# Editing an antibody against a DUF2835 protein

The surface this antibody covers is mostly β-strand, with a few loops and a little helix at its margins. It offers an exposed phenylalanine, glycines that leave the backbone accessible, and a scattering of arginines and glutamates. It belongs to the target, a DUF2835 domain-containing protein from Gammaproteobacteria.

Target sequence: MLNEVRFGLRISAEEYLRYYRGQARDALVTATDGRKVRFPAAALRRHVTREGISGFFVLRYDNRGKFHSLEREA

The binder is an Fv, a pair of heavy and light variable domains, and it starts as: VH: QITLKESGPTLVKPTQTLTLTCTVSGFSLSSKLVNWIRQPPGKALEWLGVITGKGSTFYNAAFMSRLTITKDNSKNQVVLTMNNMDPVDTATYYCARFELLSSAITFDYWGQGTLVTVSS VL: DIQMTQSPSSLSASVGDRVTITCKASQDIKNVVAWYQQKPGKAPKLLIYDASSRYTGVPDRFSGSGYGTDFTFTISSLQPEDIATYFCQQLKILPFTFGQGTKLEIK

Predicted structure:
């Protein structure tokens, strides 16, 4: 079974280009339950627009903590 | 014309469960987000949570253990359920719509609000 | 959670005056701030989003500025219909949080 973490993101286009573009980097977010959660920044790429990233997200990972998916819920 | 209207009991006893219904018109619940926000008398607004068009929910952790938001798209209704009410939960409760288009969040339409008093 | 600290808590001014209200975030929220007007017994009305962008139909006497943690809301020439409580909101990180409000009265 996959584990889920929920969070909101608001990242400007400038912030994305400066800090998150690049497959080797991680993103760090704060979940709605207060936990700090890390995942591959490459997962953000499919969600970026010309204004950056803004939305509500669910991160899914397996029981070993391996990244599975980052889905935009809105 | 876009409207939202809260309905439900105005008086609830401590420990009881509050159920409020937000009835919407002029837009589809399948495509827009609806929030619940409350305002205790004389205090700041508190965001409770949101339900997305897909039915996914995001809650404020302070309320997460006793808060449920559900919806019925065919009835144009979003329902707030809050268990174990306490006098500190006395507040005006609002439902509100927002857009997540582009980089901005816009709280573009609010209901008129409903005052819920929690007392013996 | 991000705290939004607003000042002053209340303010009395004359028609035609310039009014300034400030809001301070407990951490960097870039420009992700909205300002609302709320009249007694009514729902909040959005005035400013993204710190400085005026919402549709909002008179140009209402403006906002700021970036990072310090934000300012201004009414350039106070009108009688501007009696209300004004408050800020951050929308950068869930949960969304609001300032305590500034009650504005006309002398």
């Amino acid at each position: 079974m996959l584990n889920e973490v929920r969070f909101g993101l608001r990242i400007s286009a400038e912030e994305y280009l400066r800090y998150y573009r690049g497959q080797a980097r991680d993103a760090l977010v704060t979940a709605t339950d207060g936990r700090k959660v890390r995942f591959p920044a490459a997962a953000l790429r499919r969600h970026v627009t010309r204004e950056g990233i803004s939305g509500f997200f669910v991160l899914r990972y397996d029981n070993r903590g391996k990244f599975h998916s980052l889905e935009r819920e809105a | 014309q876009i409207t939202l209207k809260e309905s439900g009991p105005t008086l609830v006893k401590p420990t009881q469960t509050l159920t409020l219904t937000c009835t919407v018109s002029g837009f589809s619940l399948s495509s827009k987000l609806v929030n619940w926000i409350r305002q205790p008398p004389g205090k700041a607004l508190e965001w409770l949570g949101v339900i997305t068009g897909k039915g996914s929910t995001f809650y404020n952790a302070a309320f997460m253990s006793r808060l449920t938001i559900t919806k019925d798209n065919s009835k144009n209704q979003v329902v707030l359920t809050m268990n174990n009410m306490d006098p500190v939960d006395t507040a005006t409760y609002y439902c509100a719509r927002f857009e997540l288009l582009s980089s901005a969040i816009t709280f573009d339409y609010w209901g008129q609000g409903t005052l819920v008093t929690v007392s013996s | 959670d991000i705290q939004m600290t607003q000042s002053p808590s209340s303010l009395s001014a004359s028609v035609g005056d310039r009014v300034t209200i400030t809001c301070k975030a407990s951490q960097d929220i870039k420009n992700v701030v909205a300002w609302y007007q709320q009249k007694p017994g009514k729902a909040p009305k959005l005035l400013i989003y993204d710190a400085s962008s005026r919402y549709t139909g909002v008179p140009d006497r209402f403006s906002g500025s700021g970036y990072g943690t310090d934000f300012t809301f201004t009414i350039s020439s106070l009108q009688p219909e501007d009696i209300a409580t004004y408050f800020c909101q951050q929308l950068k990180i869930l949960p969304f949080t609001f300032g305590q409000g500034t009650k504005l009265e006309i002398k």

Binder residues carry H: or L: for the heavy or light chain, and target residues have no prefix. Numbering runs sequentially along each chain and follows no antibody scheme. All structures and changes in binding here are computed predictions, and none has been checked by measurement. Each variant is made from the current lead and compared with it, beginning with the starting design.

1. H:L33, in CDR-H1, rests against the target's F56 and A74. Is binding up, down or flat after H:L33Y? Down, by prediction. The variant has no reliably modelled position on the target, so the tyrosine's contacts are unknown. Its long, rigid ring may be too much for a space that accommodates leucine.

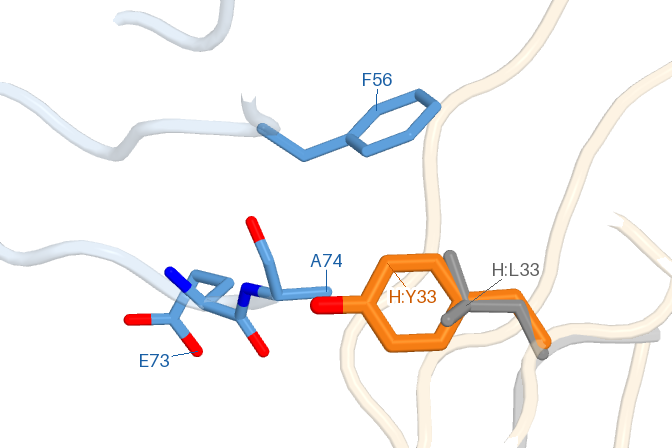
H:L33Y is laid onto the earlier pose, with the old side chain in gray, the new one in orange, and target residues F56, E73 and A74 in blue. Only one of the repeated predictions is pictured each time, with dashes for its possible hydrogen bonds; the description keeps to bonds found in a majority of the models.

2. L:K30, in CDR-L1, just grazes E15. Which better describes the L:K30E variant, a stronger binder than the current lead or a weaker one? A weaker one, as computed. Its placement is uncertain, but the edit reverses a charge near a target glutamate, so a mild attraction plausibly becomes a repulsion.

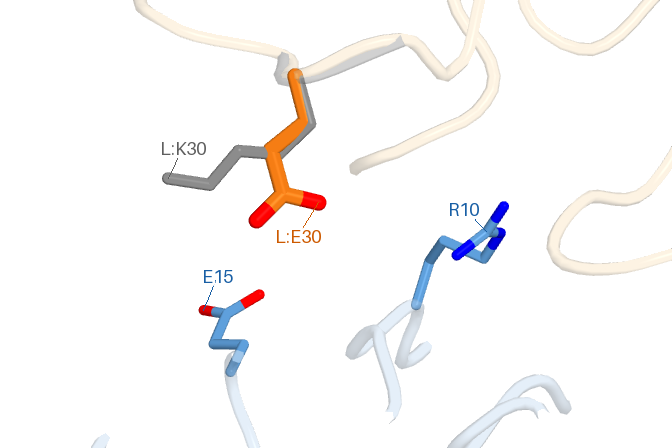
L:K30E is laid onto the earlier pose near target residues R10 and E15.

3. L:D50, in CDR-L2, forms a salt bridge with R10. Does L:D50N improve binding, or is it a liability? It is a predicted liability, and no dependable bound structure emerges. Asparagine is nearly the same size as aspartate but neutral, which suggests that the negative charge is what matters opposite this arginine.

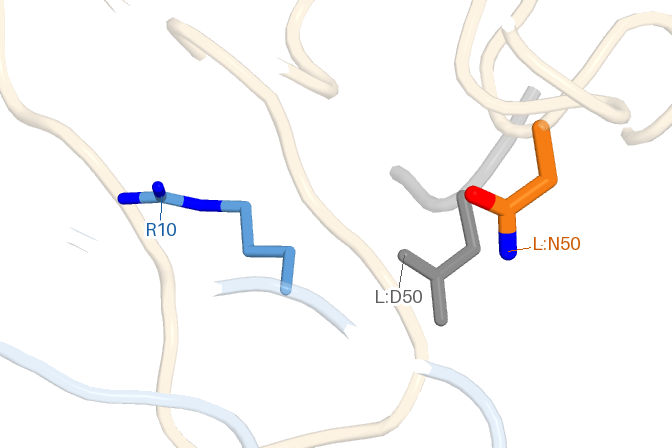
L:D50N is shown with target residue R10.

4. H:F58, in CDR-H2, nestles among R6, F56, F57 and E73. How does H:F58W affect the thermodynamic favorability of binding? It is expected to go down. The modelled complex is too uncertain to read contacts from. Tryptophan keeps the aromatic character, but its larger ring system may fit this spot less well.

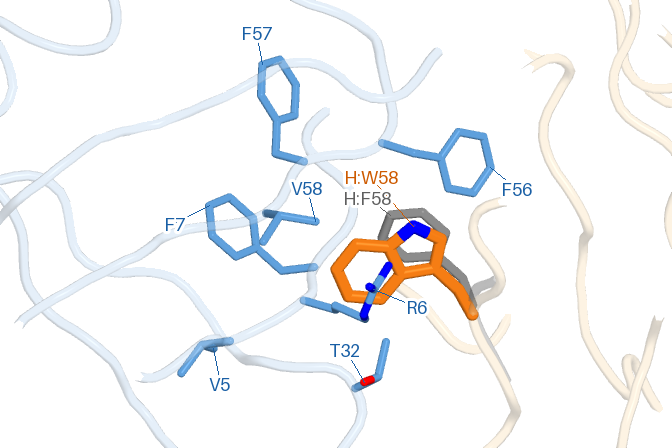
H:F58W is laid onto the earlier pose among target residues including R6, F56 and F57.

5. H:S103, in CDR-H3, hydrogen-bonds to R10 through its backbone. Does H:S103K enhance binding to the target? No, it reduces predicted binding, and the starting design remains the current lead. Where the lysine settles is unclear, though a positive charge beside the target's arginine is a likely source of trouble.

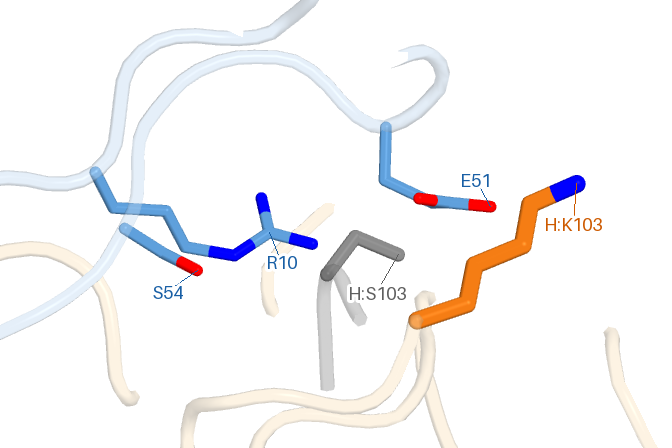
H:S103K is shown with target residues R10, E51 and S54.

6. H:G53, in CDR-H2, makes no consistent contact with the target. Might H:G53P make this a weaker binder? Not weaker; it is predicted to be stronger, and the variant becomes the current lead. The proline only brushes A74, which hardly explains the gain. Because proline restricts the backbone far more than glycine does, it may hold the loop in a shape suited to binding.

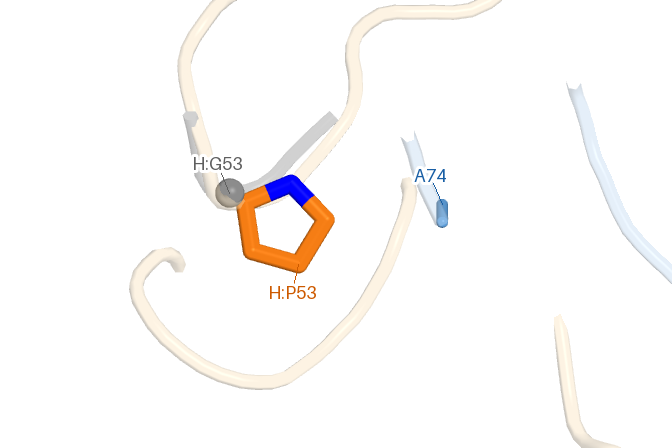
H:G53P is shown beside target residue A74.

7. H:I105, in CDR-H3, makes only glancing contact with S54 and G55. Up, down or flat: where does binding go after H:I105F? Up, in the prediction, so the edit is carried forward. The phenylalanine lies against G55 and F56. Glycine has no side chain to cover its backbone, and a flat ring probably fills that opening while reaching the target's neighboring aromatic residue.

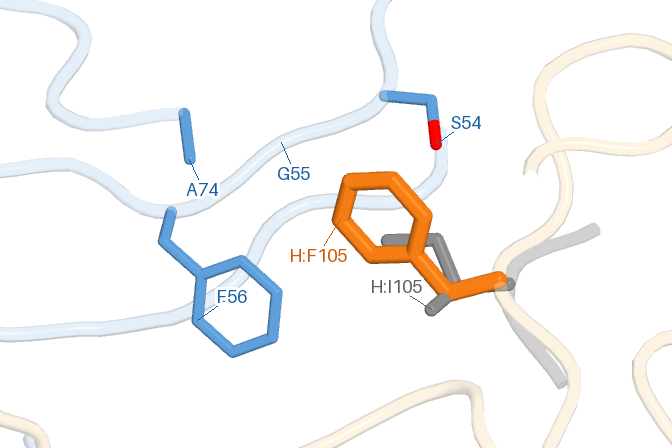
H:I105F is shown with target residues S54, G55, F56 and A74.

8. In the current lead, H:F58 still sits against R6, F56, F57 and E73. Is the H:F58M variant better described as a stronger binder or a weaker one? A far weaker one, by prediction, and it cannot be placed on the target with confidence. Methionine is hydrophobic but slim and flexible, so it probably cannot replace the broad, rigid face of the ring.

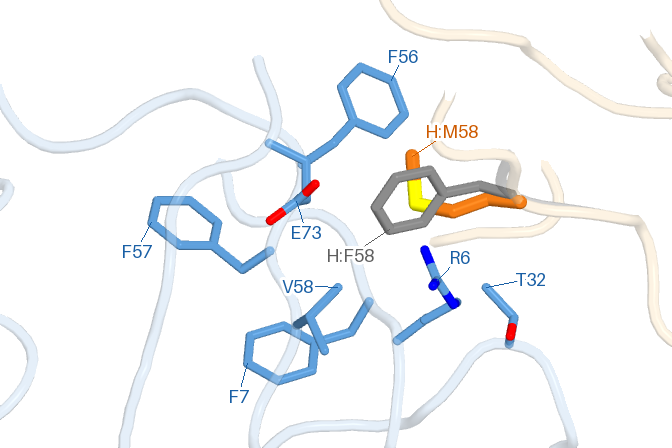
H:F58M is laid onto the earlier pose among target residues including R6, F56, F57 and E73.

9. H:F98, in CDR-H3, leans on the target's F56. Is H:F98L an improvement or a liability? It improves computed binding and joins the current lead. Leucine keeps the contact with F56, while the backbone of H:S103 picks up a hydrogen bond to R10, an interaction also seen in the starting design. The smaller side chain may let the loop settle more comfortably, perhaps because H:F105 now also touches F56.

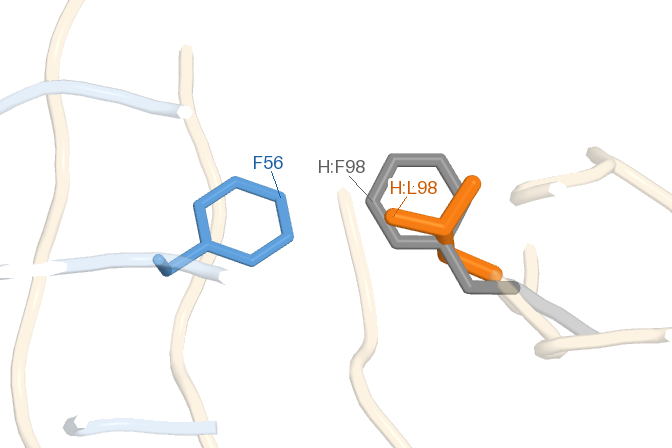
H:F98L is shown against target residue F56.

10. H:T52, in CDR-H2, fits against E73 and A74 at the end of the target chain. What happens to the favorability of binding with H:T52S? It is predicted to go down, so threonine stays. Serine only skims those same residues. It keeps the hydroxyl but lacks threonine's methyl group, which probably supplies the close fit.

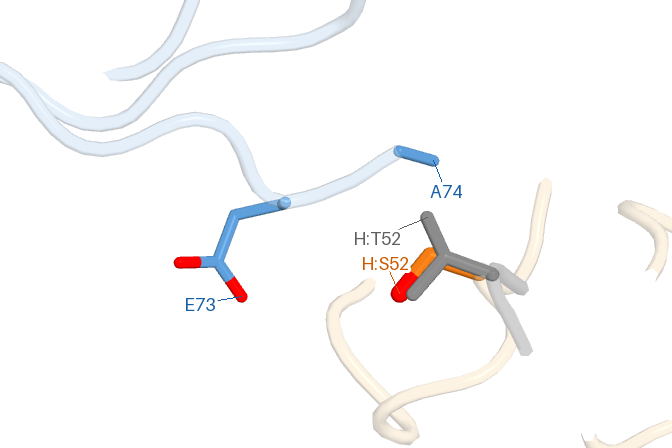
H:T52S is shown with target residues E73 and A74.

11. L:L94, in CDR-L3, is tucked against G8, T32 and F56. Does the L:L94F variant enhance binding? No, predicted binding drops sharply. The ring touches the same residues, and new contacts appear elsewhere: H:A61 forms a backbone-to-backbone hydrogen bond with T32, H:M64 meets D33, and L:K92 lies along R10. However, H:T52 loses its contact with E73, and H:S56 its hydrogen bond to R6. The bulkier residue may shift the antibody at the expense of CDR-H2.

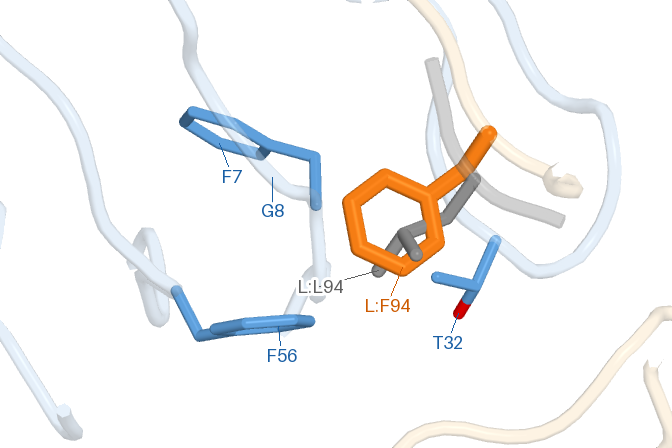
L:L94F is shown with target residues F7, G8, T32 and F56.

12. With H:F98L now in place, H:F58 keeps its contacts with R6, F56, F57 and E73. Would H:F58M make a weaker binder in this setting? Yes, a far weaker one is predicted, again without a trustworthy bound arrangement. The edit in CDR-H3 apparently does nothing to relieve the need for this ring.

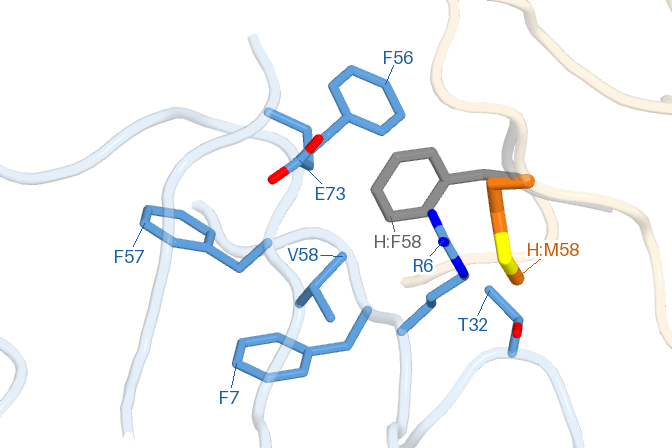
H:F58M is overlaid on the earlier pose near target residues including R6, F56, F57 and E73.

13. H:S102, in CDR-H3, lightly touches E51 in the current lead. Is binding up, down or flat after H:S102N? About flat, as computed, and the edit is not kept. Asparagine makes similarly faint contact with E51, which suggests that neither small polar side chain contributes much here.

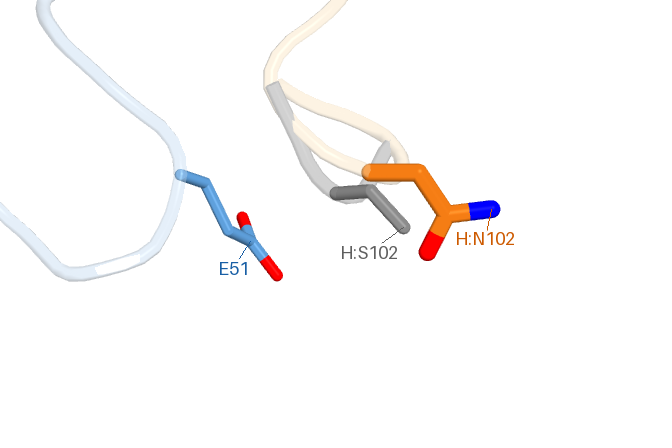
H:S102N is shown beside target residue E51.

14. H:S103 now hydrogen-bonds to R10 and S54 through its backbone, and to R10 through its side chain. Which describes the H:S103L variant, stronger or weaker? Stronger, by prediction, and it becomes the current lead. Leucine gives up the side-chain hydrogen bond but keeps the backbone ones, and it spreads across R10, E51, G52, I53 and S54. L:K92 also comes to rest against R10. The newly buried surface probably outweighs the lost bond, and unlike the lysine tried here earlier, leucine brings no positive charge to the arginine.

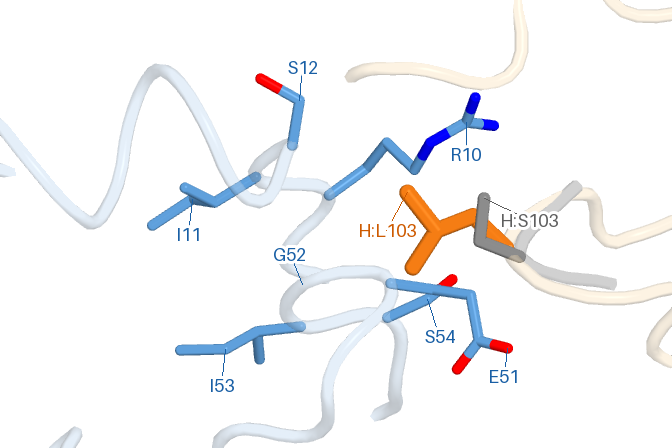
H:S103L is shown among target residues including R10, E51, G52, I53 and S54.

15. The neighbors of H:F58 include the charged R6 and E73 as well as F56 and F57. Does H:F58D help binding, or is it a liability? It is a severe predicted liability, and the variant's position on the target is unresolved. Aspartate could in principle pair with R6, but it removes the ring and may put a negative charge near E73 and nonpolar surface.

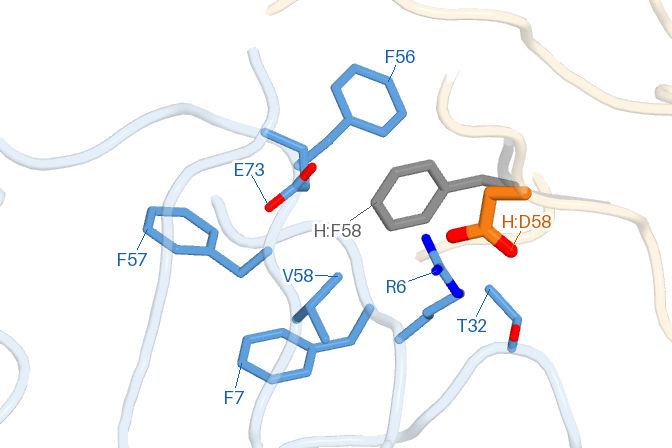
H:F58D is laid onto the earlier pose among target residues including R6, F56, F57 and E73.

16. H:F58 still contacts R6, F56, F57 and E73, now in a lead with edited CDR-H2 and CDR-H3 loops. How does H:F58W affect the favorability of binding here? It falls steeply in the prediction. Tryptophan keeps those contacts and also reaches F7 and V58. Yet H:T52 loses its contact with E73, H:K54 its hydrogen bond to the R72 backbone, and H:S56 its hydrogen bond to R6, while L:K30 ends up near the like-charged R18. The larger ring appears to make room for itself by displacing its neighbors.

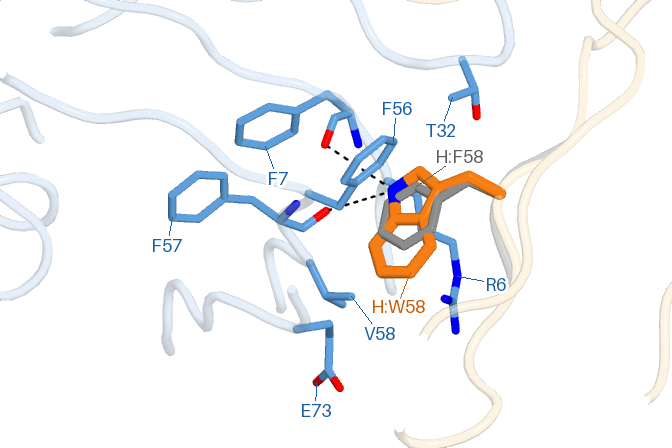
H:F58W is shown among target residues including R6, F7, F56, F57, V58 and E73.

17. L:L94 remains in contact with G8, T32 and F56. Does L:L94I enhance binding? No, it is computed to reduce it, and leucine stays. Isoleucine touches the same residues and adds F7, so the contacts do not explain the loss. Since phenylalanine also fares worse here, the site may be sensitive to both the size and the branching of the side chain.

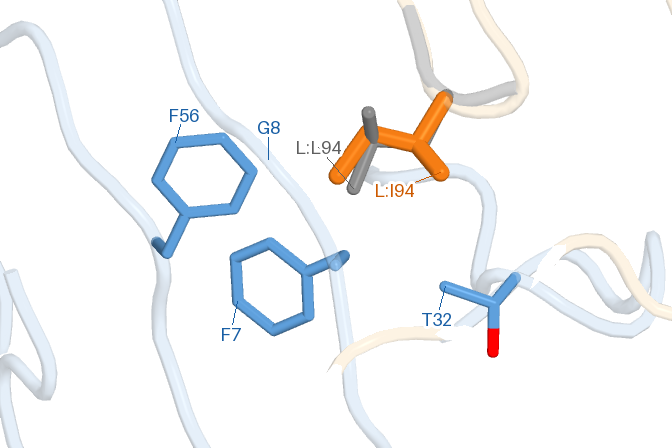
L:L94I is shown with target residues F7, G8, T32 and F56.

The best design overall carries H:G53P/H:F98L/H:S103L/H:I105F, with the light chain unchanged. It is predicted to bind far better than the starting design, and its interface is modelled with confidence.

Final sequence: VH: QITLKESGPTLVKPTQTLTLTCTVSGFSLSSKLVNWIRQPPGKALEWLGVITPKGSTFYNAAFMSRLTITKDNSKNQVVLTMNNMDPVDTATYYCARLELLSLAFTFDYWGQGTLVTVSS VL: DIQMTQSPSSLSASVGDRVTITCKASQDIKNVVAWYQQKPGKAPKLLIYDASSRYTGVPDRFSGSGYGTDFTFTISSLQPEDIATYFCQQLKILPFTFGQGTKLEIK

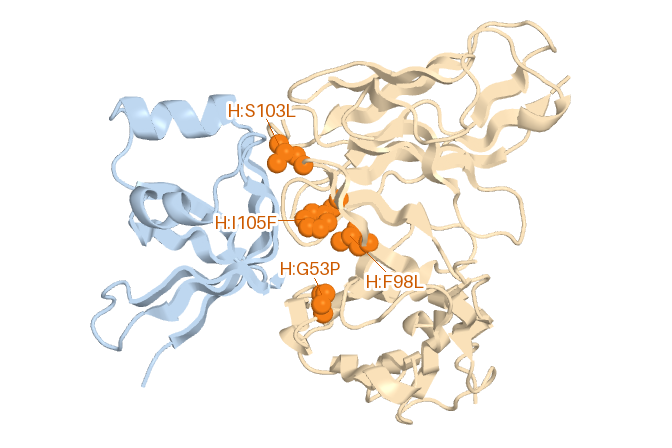
The whole final complex is shown with the target in pale blue, the binder in pale orange, and the side chains that differ from the start as orange spheres.

Against this target, the predictions favor a closely fitted hydrophobic collar around F56, formed by H:L33, H:V50, H:F58, H:L98, H:F105, L:L94 and L:F96. Shape matters at each position tested. Among the side chains tried, phenylalanine is preferred at H:58 and H:105, and leucine at H:33, H:98 and L:94.

Around R10, they favor a negative charge at L:50 and an uncharged, hydrophobic leucine at H:103, whose backbone hydrogen-bonds to R10 and S54. L:K92, which no variant alters, adds a hydrogen bond to the R10 backbone and a salt bridge with E15. In CDR-H2, they favor threonine at H:52 and proline at H:53, with the loop's hydrogen bonds to R6, R72 and E73 intact. H:102 accepts serine or asparagine about equally.

The predictions argue against lysine at H:103, glutamate at L:30 and neutralizing L:D50, and most strongly against replacing H:F58 or putting phenylalanine at L:94. Extra bulk is favored where it covers surface that was only lightly engaged, as at H:103 and H:105, and disfavored where its new contacts come at the cost of those CDR-H2 already makes.